User: A helical arginine of the DUF4404 family protein from Methylococcales meets both acidic and aromatic side chains of a nanobody. How is this site arranged?

Target: MIQDTIVKINALIERADRLTSEQRRQLLDLIAQLQRDIQLIETVDHEQAQSVAVLAKLASHEYLRAEQNPELIAMAEKGLALAIEDYEESHPKLYQTLQSLCIALRGLGV

Starting nanobody: EVQLQESGGGLVQAGGSLRLSCAASGRTISSYDTGWFRQAPGKEREFVAEIEGGSGRTYYADSVKGRFTISRDNAKNTVYLQMNSLKPEDTAVYYCAADDFYSPSPIYWGQGTQVTVSS

Predicted structure:
Amino acid sequence: MIQDTIVKINALIERADRLTSEQRRQLLDLIAQLQRDIQLIETVDHEQAQSVAVLAKLASHEYLRAEQNPELIAMAEKGLALAIEDYEESHPKLYQTLQSLCIALRGLGV
Amino acid sequence: EVQLQESGGGLVQAGGSLRLSCAASGRTISSYDTGWFRQAPGKEREFVAEIEGGSGRTYYADSVKGRFTISRDNAKNTVYLQMNSLKPEDTAVYYCAADDFYSPSPIYWGQGTQVTVSS
């Protein structure tokens, strides 16, 4: 279920050694917002809500893993961009939350 | 399908130690991300510690680093959490969890074991 996917994303954030306390809090807050945004979509389109949650998990994993793979990051970003491409007009809060998540993840290690 | 059974919880004074066990059945868990989460009354379930599948790399929440140690015995298909220097804020129900990250399957959860740390 989508709840387990959110739990796993939080675990990925909490286990990542290179995050500062501030970065970890920022990411955890974004995932809490993502969960709320996905719940709104789940009531009208469960399959899309699940796709977004799974893609967010994969993106978080590839950004947060100890040894990053640039090709896997590029694929994860493209997948997430495609998944939210149709959402900019129909689900603007979810779109904004996912953009904020990607921005926060890209800022790690900079 | 994986079934998880926790044991080793109980009441302990602050500064004390407990060792939790999570015995898995149904499938070998050595390739699963397997670990521990906890939930205190009125709070959301939070990450405690995990062993990554395959690599065996261990991870800890900041609040337990240096005090808790996670380990895995592949021969017994069991994951352990050694909890030292326990504090009242460690009081929670502790859940074992196993996740095959690349499978669409859910996270497998144990039933939970209560840990209570008294001052």

Advisor: That arginine, target R15, forms salt bridges with binder D33, E50 and E52 and lies against binder F47 and Y59. Nearby, target K8 pairs with binder D33, E50 and D99. All structures and binding effects here are computed, not measured, and may be mistaken.

User: The first candidate has F101->I and P106->E in CDR3. F101 rests on target K8, K57, L58 and H61, while P106 grazes target D4. Is it a poorer binder than the start?

Advisor: No, it is predicted to bind better and becomes the working design. I101 keeps target K8 and H61, binder Y102 gains target L58 and E62, and binder D99 switches its salt bridge from target K8 to K57. The smaller residue may let the loop settle, offsetting E106's like charge near target D4, though neither replacement is isolated.

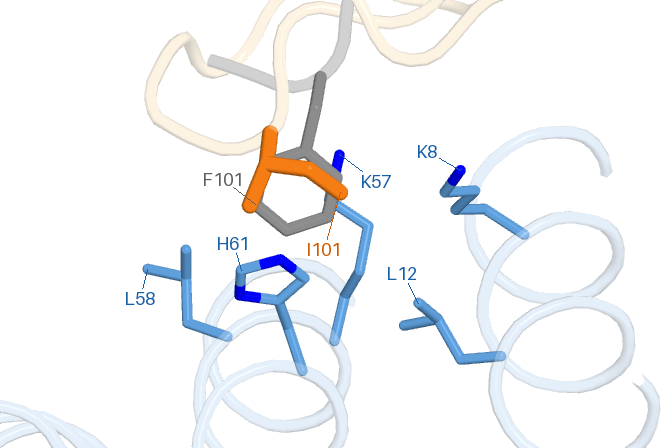
F101->I, old side chain gray and new orange, with target K8, K57, L58 and H61 in blue. Here and below, any dashes link polar atoms that lie close in one sampled model; the discussion ignores those that don't recur across predictions.

User: Binder E50 bridges target K8 and R15, and binder D99 contacts target K8 and K57. How would E50->M with D99->E change the interaction?

Advisor: It is predicted to weaken greatly. No reliable pose emerges, so lost charge pairing is only a plausible cause.

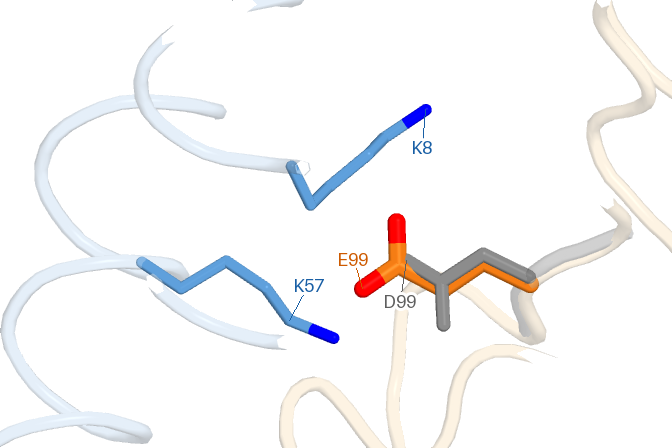
D99->E overlaid on the earlier pose, beside target K8 and K57.

User: Imagine changing only E52->K, at the CDR2 acid paired with target R15. How would affinity compare?

Advisor: Predicted affinity is far lower than the working design's. The binder's placement is uncertain, but lysine would probably repel the arginine that glutamate attracts.

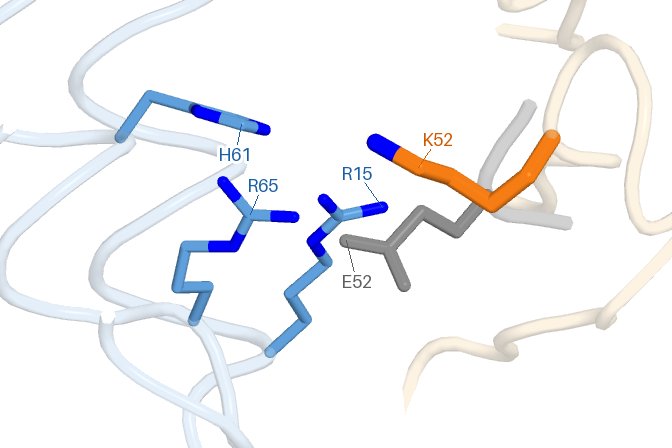
E52->K with target R15, H61 and R65.

User: Binder D99 pairs with target K57, I101 touches target K8 and H61, and E106 sits near target D4. Is a candidate with D99->R, I101->Y and E106->M a poorer binder?

Advisor: Yes, far poorer in the prediction, with no dependable structure. Arginine facing two target lysines is a likely problem, although the other replacements may contribute.

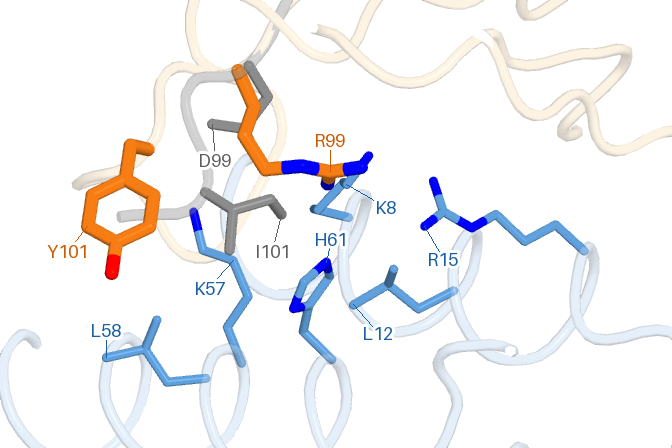
I101->Y and D99->R overlaid on the earlier pose, with target K8, K57 and H61.

User: In CDR1, D33 lies against target K8 and bridges both K8 and R15. How would D33->E change the interaction?

Advisor: It is predicted to strengthen it, and E33 joins the working design. Both bridges remain and a hydrogen bond to target H61 appears, presumably because the extra methylene extends the acid's reach. Binder S105 also meets target V54, while binder E52 loses its bridge to target R15.

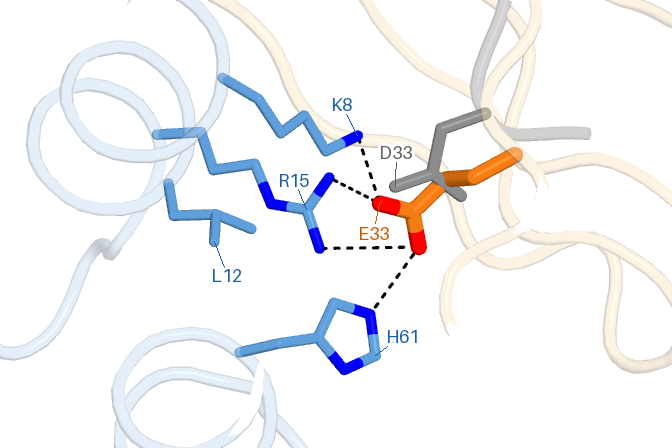
D33->E with target K8, L12, R15 and H61.

User: Imagine a candidate with G54->E and S105->G. G54 in CDR2 has no lasting contact, while S105 hydrogen-bonds to target T5 and touches V54. How would affinity compare?

Advisor: Predicted affinity is roughly unchanged, so neither is kept. Neither new residue engages the target steadily, suggesting that the serine's contacts are dispensable.

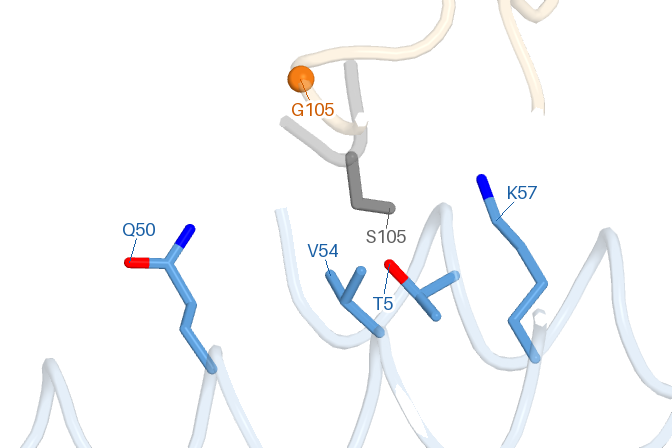
S105->G with target T5, Q50, V54 and K57.

User: Binder E50 pairs with target K8 and R15, and I101 now rests on target H61. Do E50->M and I101->V make a poorer binder?

Advisor: Yes, a much poorer one is predicted. M50 still touches both basic residues, V101 keeps target H61, and binder D62 comes near the like-charged target D17. Methionine cannot form salt bridges, which probably matters most, though valine's share is unknown.

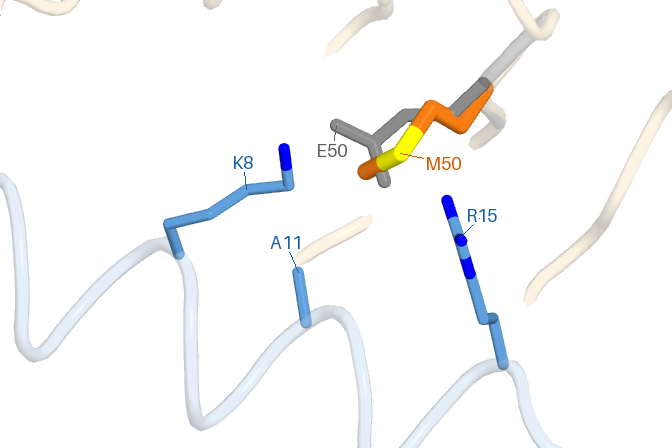
E50->M with target K8, A11 and R15.

User: Binder E33 engages target K8, R15 and H61, and Y59 in CDR2 lies against target R15. How would E33->D with Y59->M change the interaction?

Advisor: It is expected to weaken sharply, and no trustworthy pose results. Earlier designs dock with D33, so losing the tyrosine ring may add to the cost of shortening the acid.

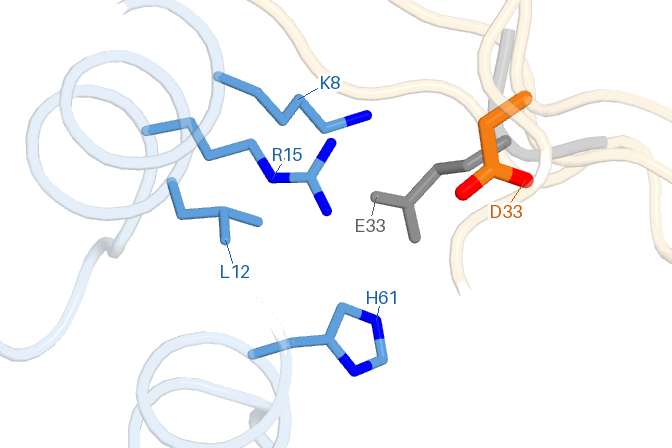
E33->D with target K8, R15 and H61.

User: Imagine E50->Y with S105->E, replacing the acid that bridges target K8 and R15 and the serine touching target T5 and V54. How would affinity compare?

Advisor: Computed affinity is far lower, with the binding geometry unresolved. Like methionine, tyrosine removes the charge at position 50, a plausible shared cause.

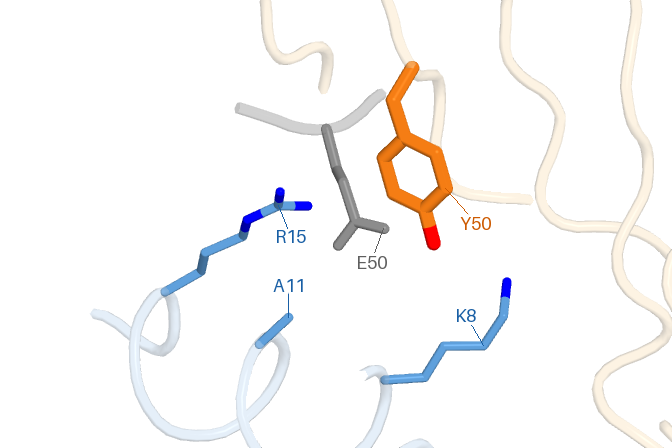
E50->Y with target K8, A11 and R15.

User: Binder Y59 leans on target R15, and I107 in CDR3 on target D4 and K8. Is a candidate with Y59->H and I107->R a poorer binder?

Advisor: Yes, it is predicted to be far poorer, and its contacts cannot be assigned reliably. A smaller ring beside target R15 or a positive charge near target K8 could be responsible.

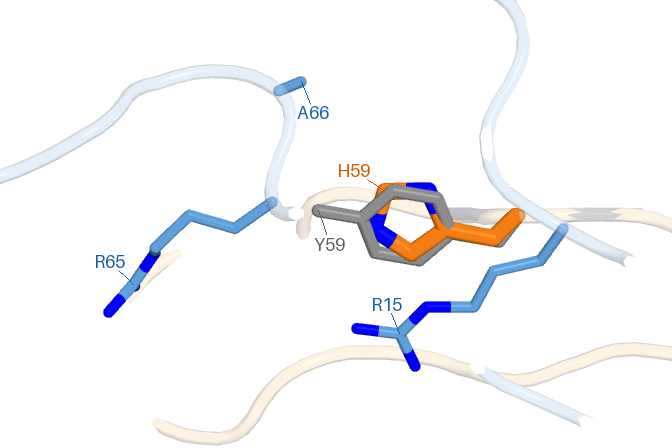
Y59->H overlaid on the earlier pose, with target R15, R65 and A66.

User: How would Y59->V alone, at that same contact with target R15, change the interaction?

Advisor: It would weaken it greatly, according to the prediction. Valine still touches R15, so the contacts alone do not explain this. A broad aromatic face may support arginine's flat guanidinium group better than a short branched chain does.

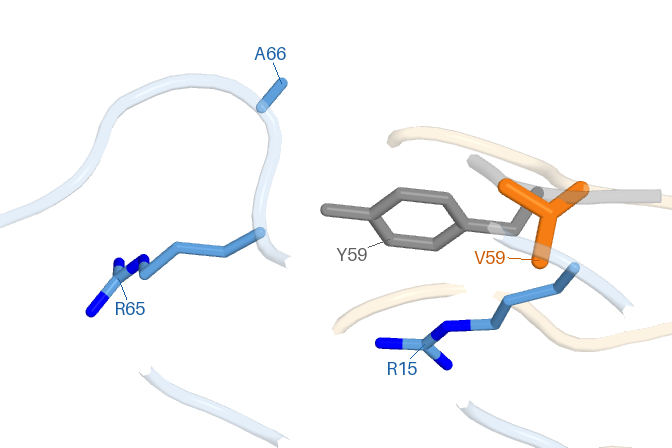
Y59->V with target R15, R65 and A66.

User: Imagine only I101->F, restoring the original ring where isoleucine touches target H61. How would affinity compare?

Advisor: Modelled affinity is far lower. F101 reaches target K8, L12, K57 and H61, but binder E33 loses its hydrogen bond to H61. Packing of binder R57 against target A66, and of binder Y102 against target E62, also disappears. The ring seems to gain contacts at its neighbours' expense.

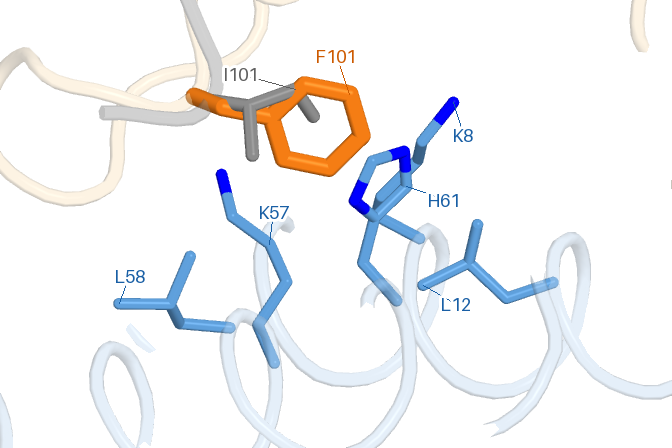
I101->F with target K8, L12, K57 and H61.

User: Binder G54 and P104 lack stable contacts, while S105 touches target T5 and V54. Is a candidate with G54->E, P104->S and S105->G a poorer binder?

Advisor: No, it is predicted to bind better, and all three enter the working design. The G105 backbone hydrogen-bonds to target K57, S104 brushes target V54, and E54 has no steady partner. Binder E50 gains packing against target K8 as binder D99 loses it. Since the other two replacements are about neutral as a pair, P104->S appears decisive in their company, perhaps freeing the loop from proline's constraint.

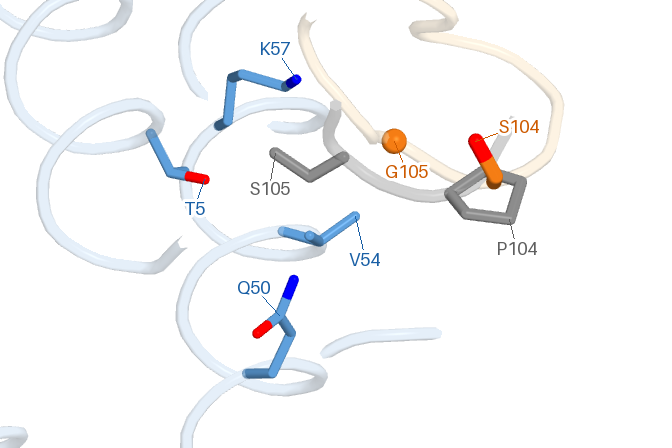
S105->G and P104->S with target T5, Q50, V54 and K57.

User: Binder I101 touches target H61, and G105 bonds to target K57. Binder Y102 lies against target L58, E62 and L72 and hydrogen-bonds to E62 and R65. How would I101->A, Y102->F and G105->T change the interaction?

Advisor: A large weakening is predicted. The binder shifts: A101 only skims target K57, F102 has no steady contact, and T105 makes a backbone hydrogen bond with target M1. Losing the tyrosine hydroxyl and the isoleucine's bulk may unseat CDR3, but the effects cannot be separated.

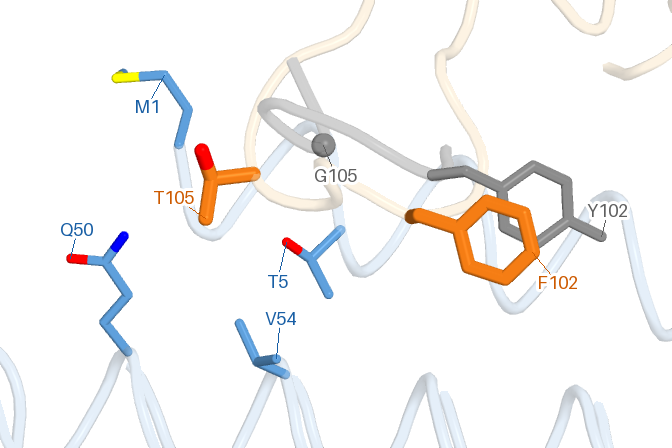
G105->T and Y102->F, the old binder overlaid on the new pose, with target M1, T5, Q50 and V54.

User: Imagine D99->K with Y102->H. D99 now bridges target K8 and K57, and Y102 occupies the patch around target L58 and E62. How would affinity compare?

Advisor: Expected affinity is far lower, with no convincing pose. Lysine probably repels the target lysines, and histidine may not span the tyrosine's patch.

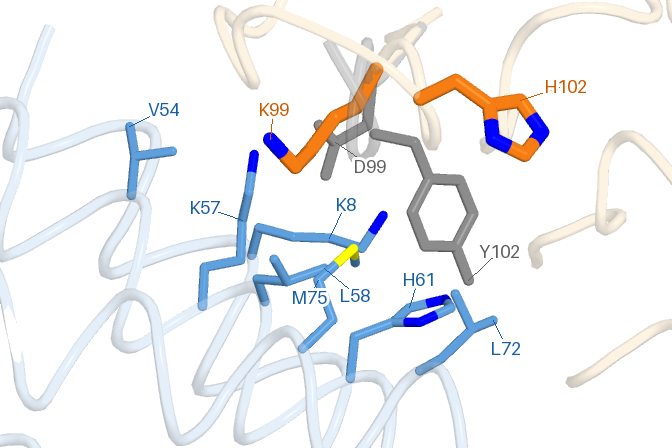
Y102->H and D99->K overlaid on the earlier pose, with target K8, K57, L58 and L72.

User: Binder I101 still rests on target H61. With the loop altered, does I101->F give a poorer binder?

Advisor: Yes, predicted binding is poorer. The ring again contacts target K8, L12, K57 and H61, and binder E33 again loses its bond to H61. Target K8 also loses packing from binder E50 and its bridge to binder D99, suggesting crowding once more.

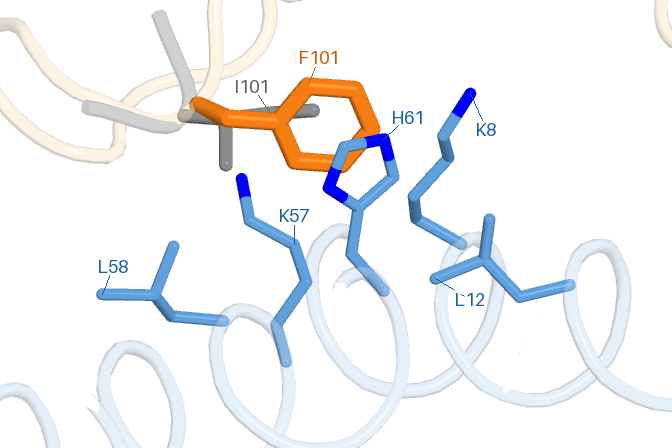
I101->F with target K8, L12, K57 and H61.

User: Which design comes out best overall?

Advisor: The working design carrying D33->E, G54->E, F101->I, P104->S, S105->G and P106->E. It is predicted to bind far better than the start, with a confidently modelled interface.

Its sequence: EVQLQESGGGLVQAGGSLRLSCAASGRTISSYETGWFRQAPGKEREFVAEIEGESGRTYYADSVKGRFTISRDNAKNTVYLQMNSLKPEDTAVYYCAADDIYSSGEIYWGQGTQVTVSS

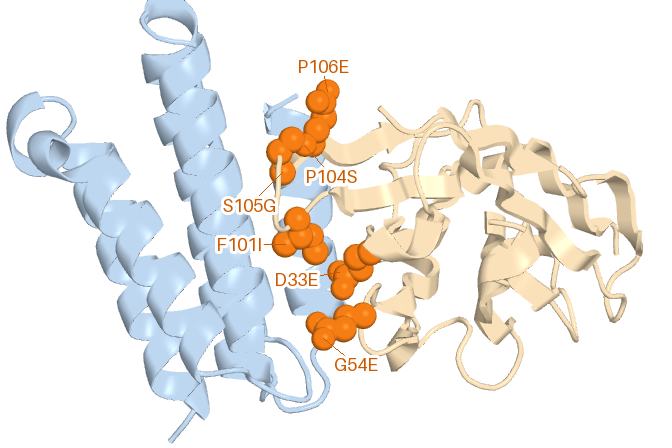
The whole final complex, target pale blue and binder pale orange, with side chains that differ from the start as orange spheres.

User: What does this target want from a binder?

Advisor: The predictions favor acids facing its basic residues: glutamates at binder positions 33 and 50 for target K8 and R15, aspartate at 99 for target K8 and K57, and glutamate at 52, which ends up paired with target R65. At 33, the longer acid also reaches target H61.

Around these charges, they favor tyrosine at binder position 59 against target R15, isoleucine at 101 against target H61, and tyrosine at 102 for both packing and hydrogen bonds. Serine at 104 with glycine at 105 appears to help the binder backbone reach target K57. Binder F37, F47, I107 and W109 cover the target helix running from D4 to R15.

The predictions disfavor lysine at binder position 52, valine at 59 and phenylalanine at 101, each tested alone. Combined replacements also argue, less directly, against removing the acid at 50, replacing the tyrosine at 102, or placing a positive charge at 99 or 107.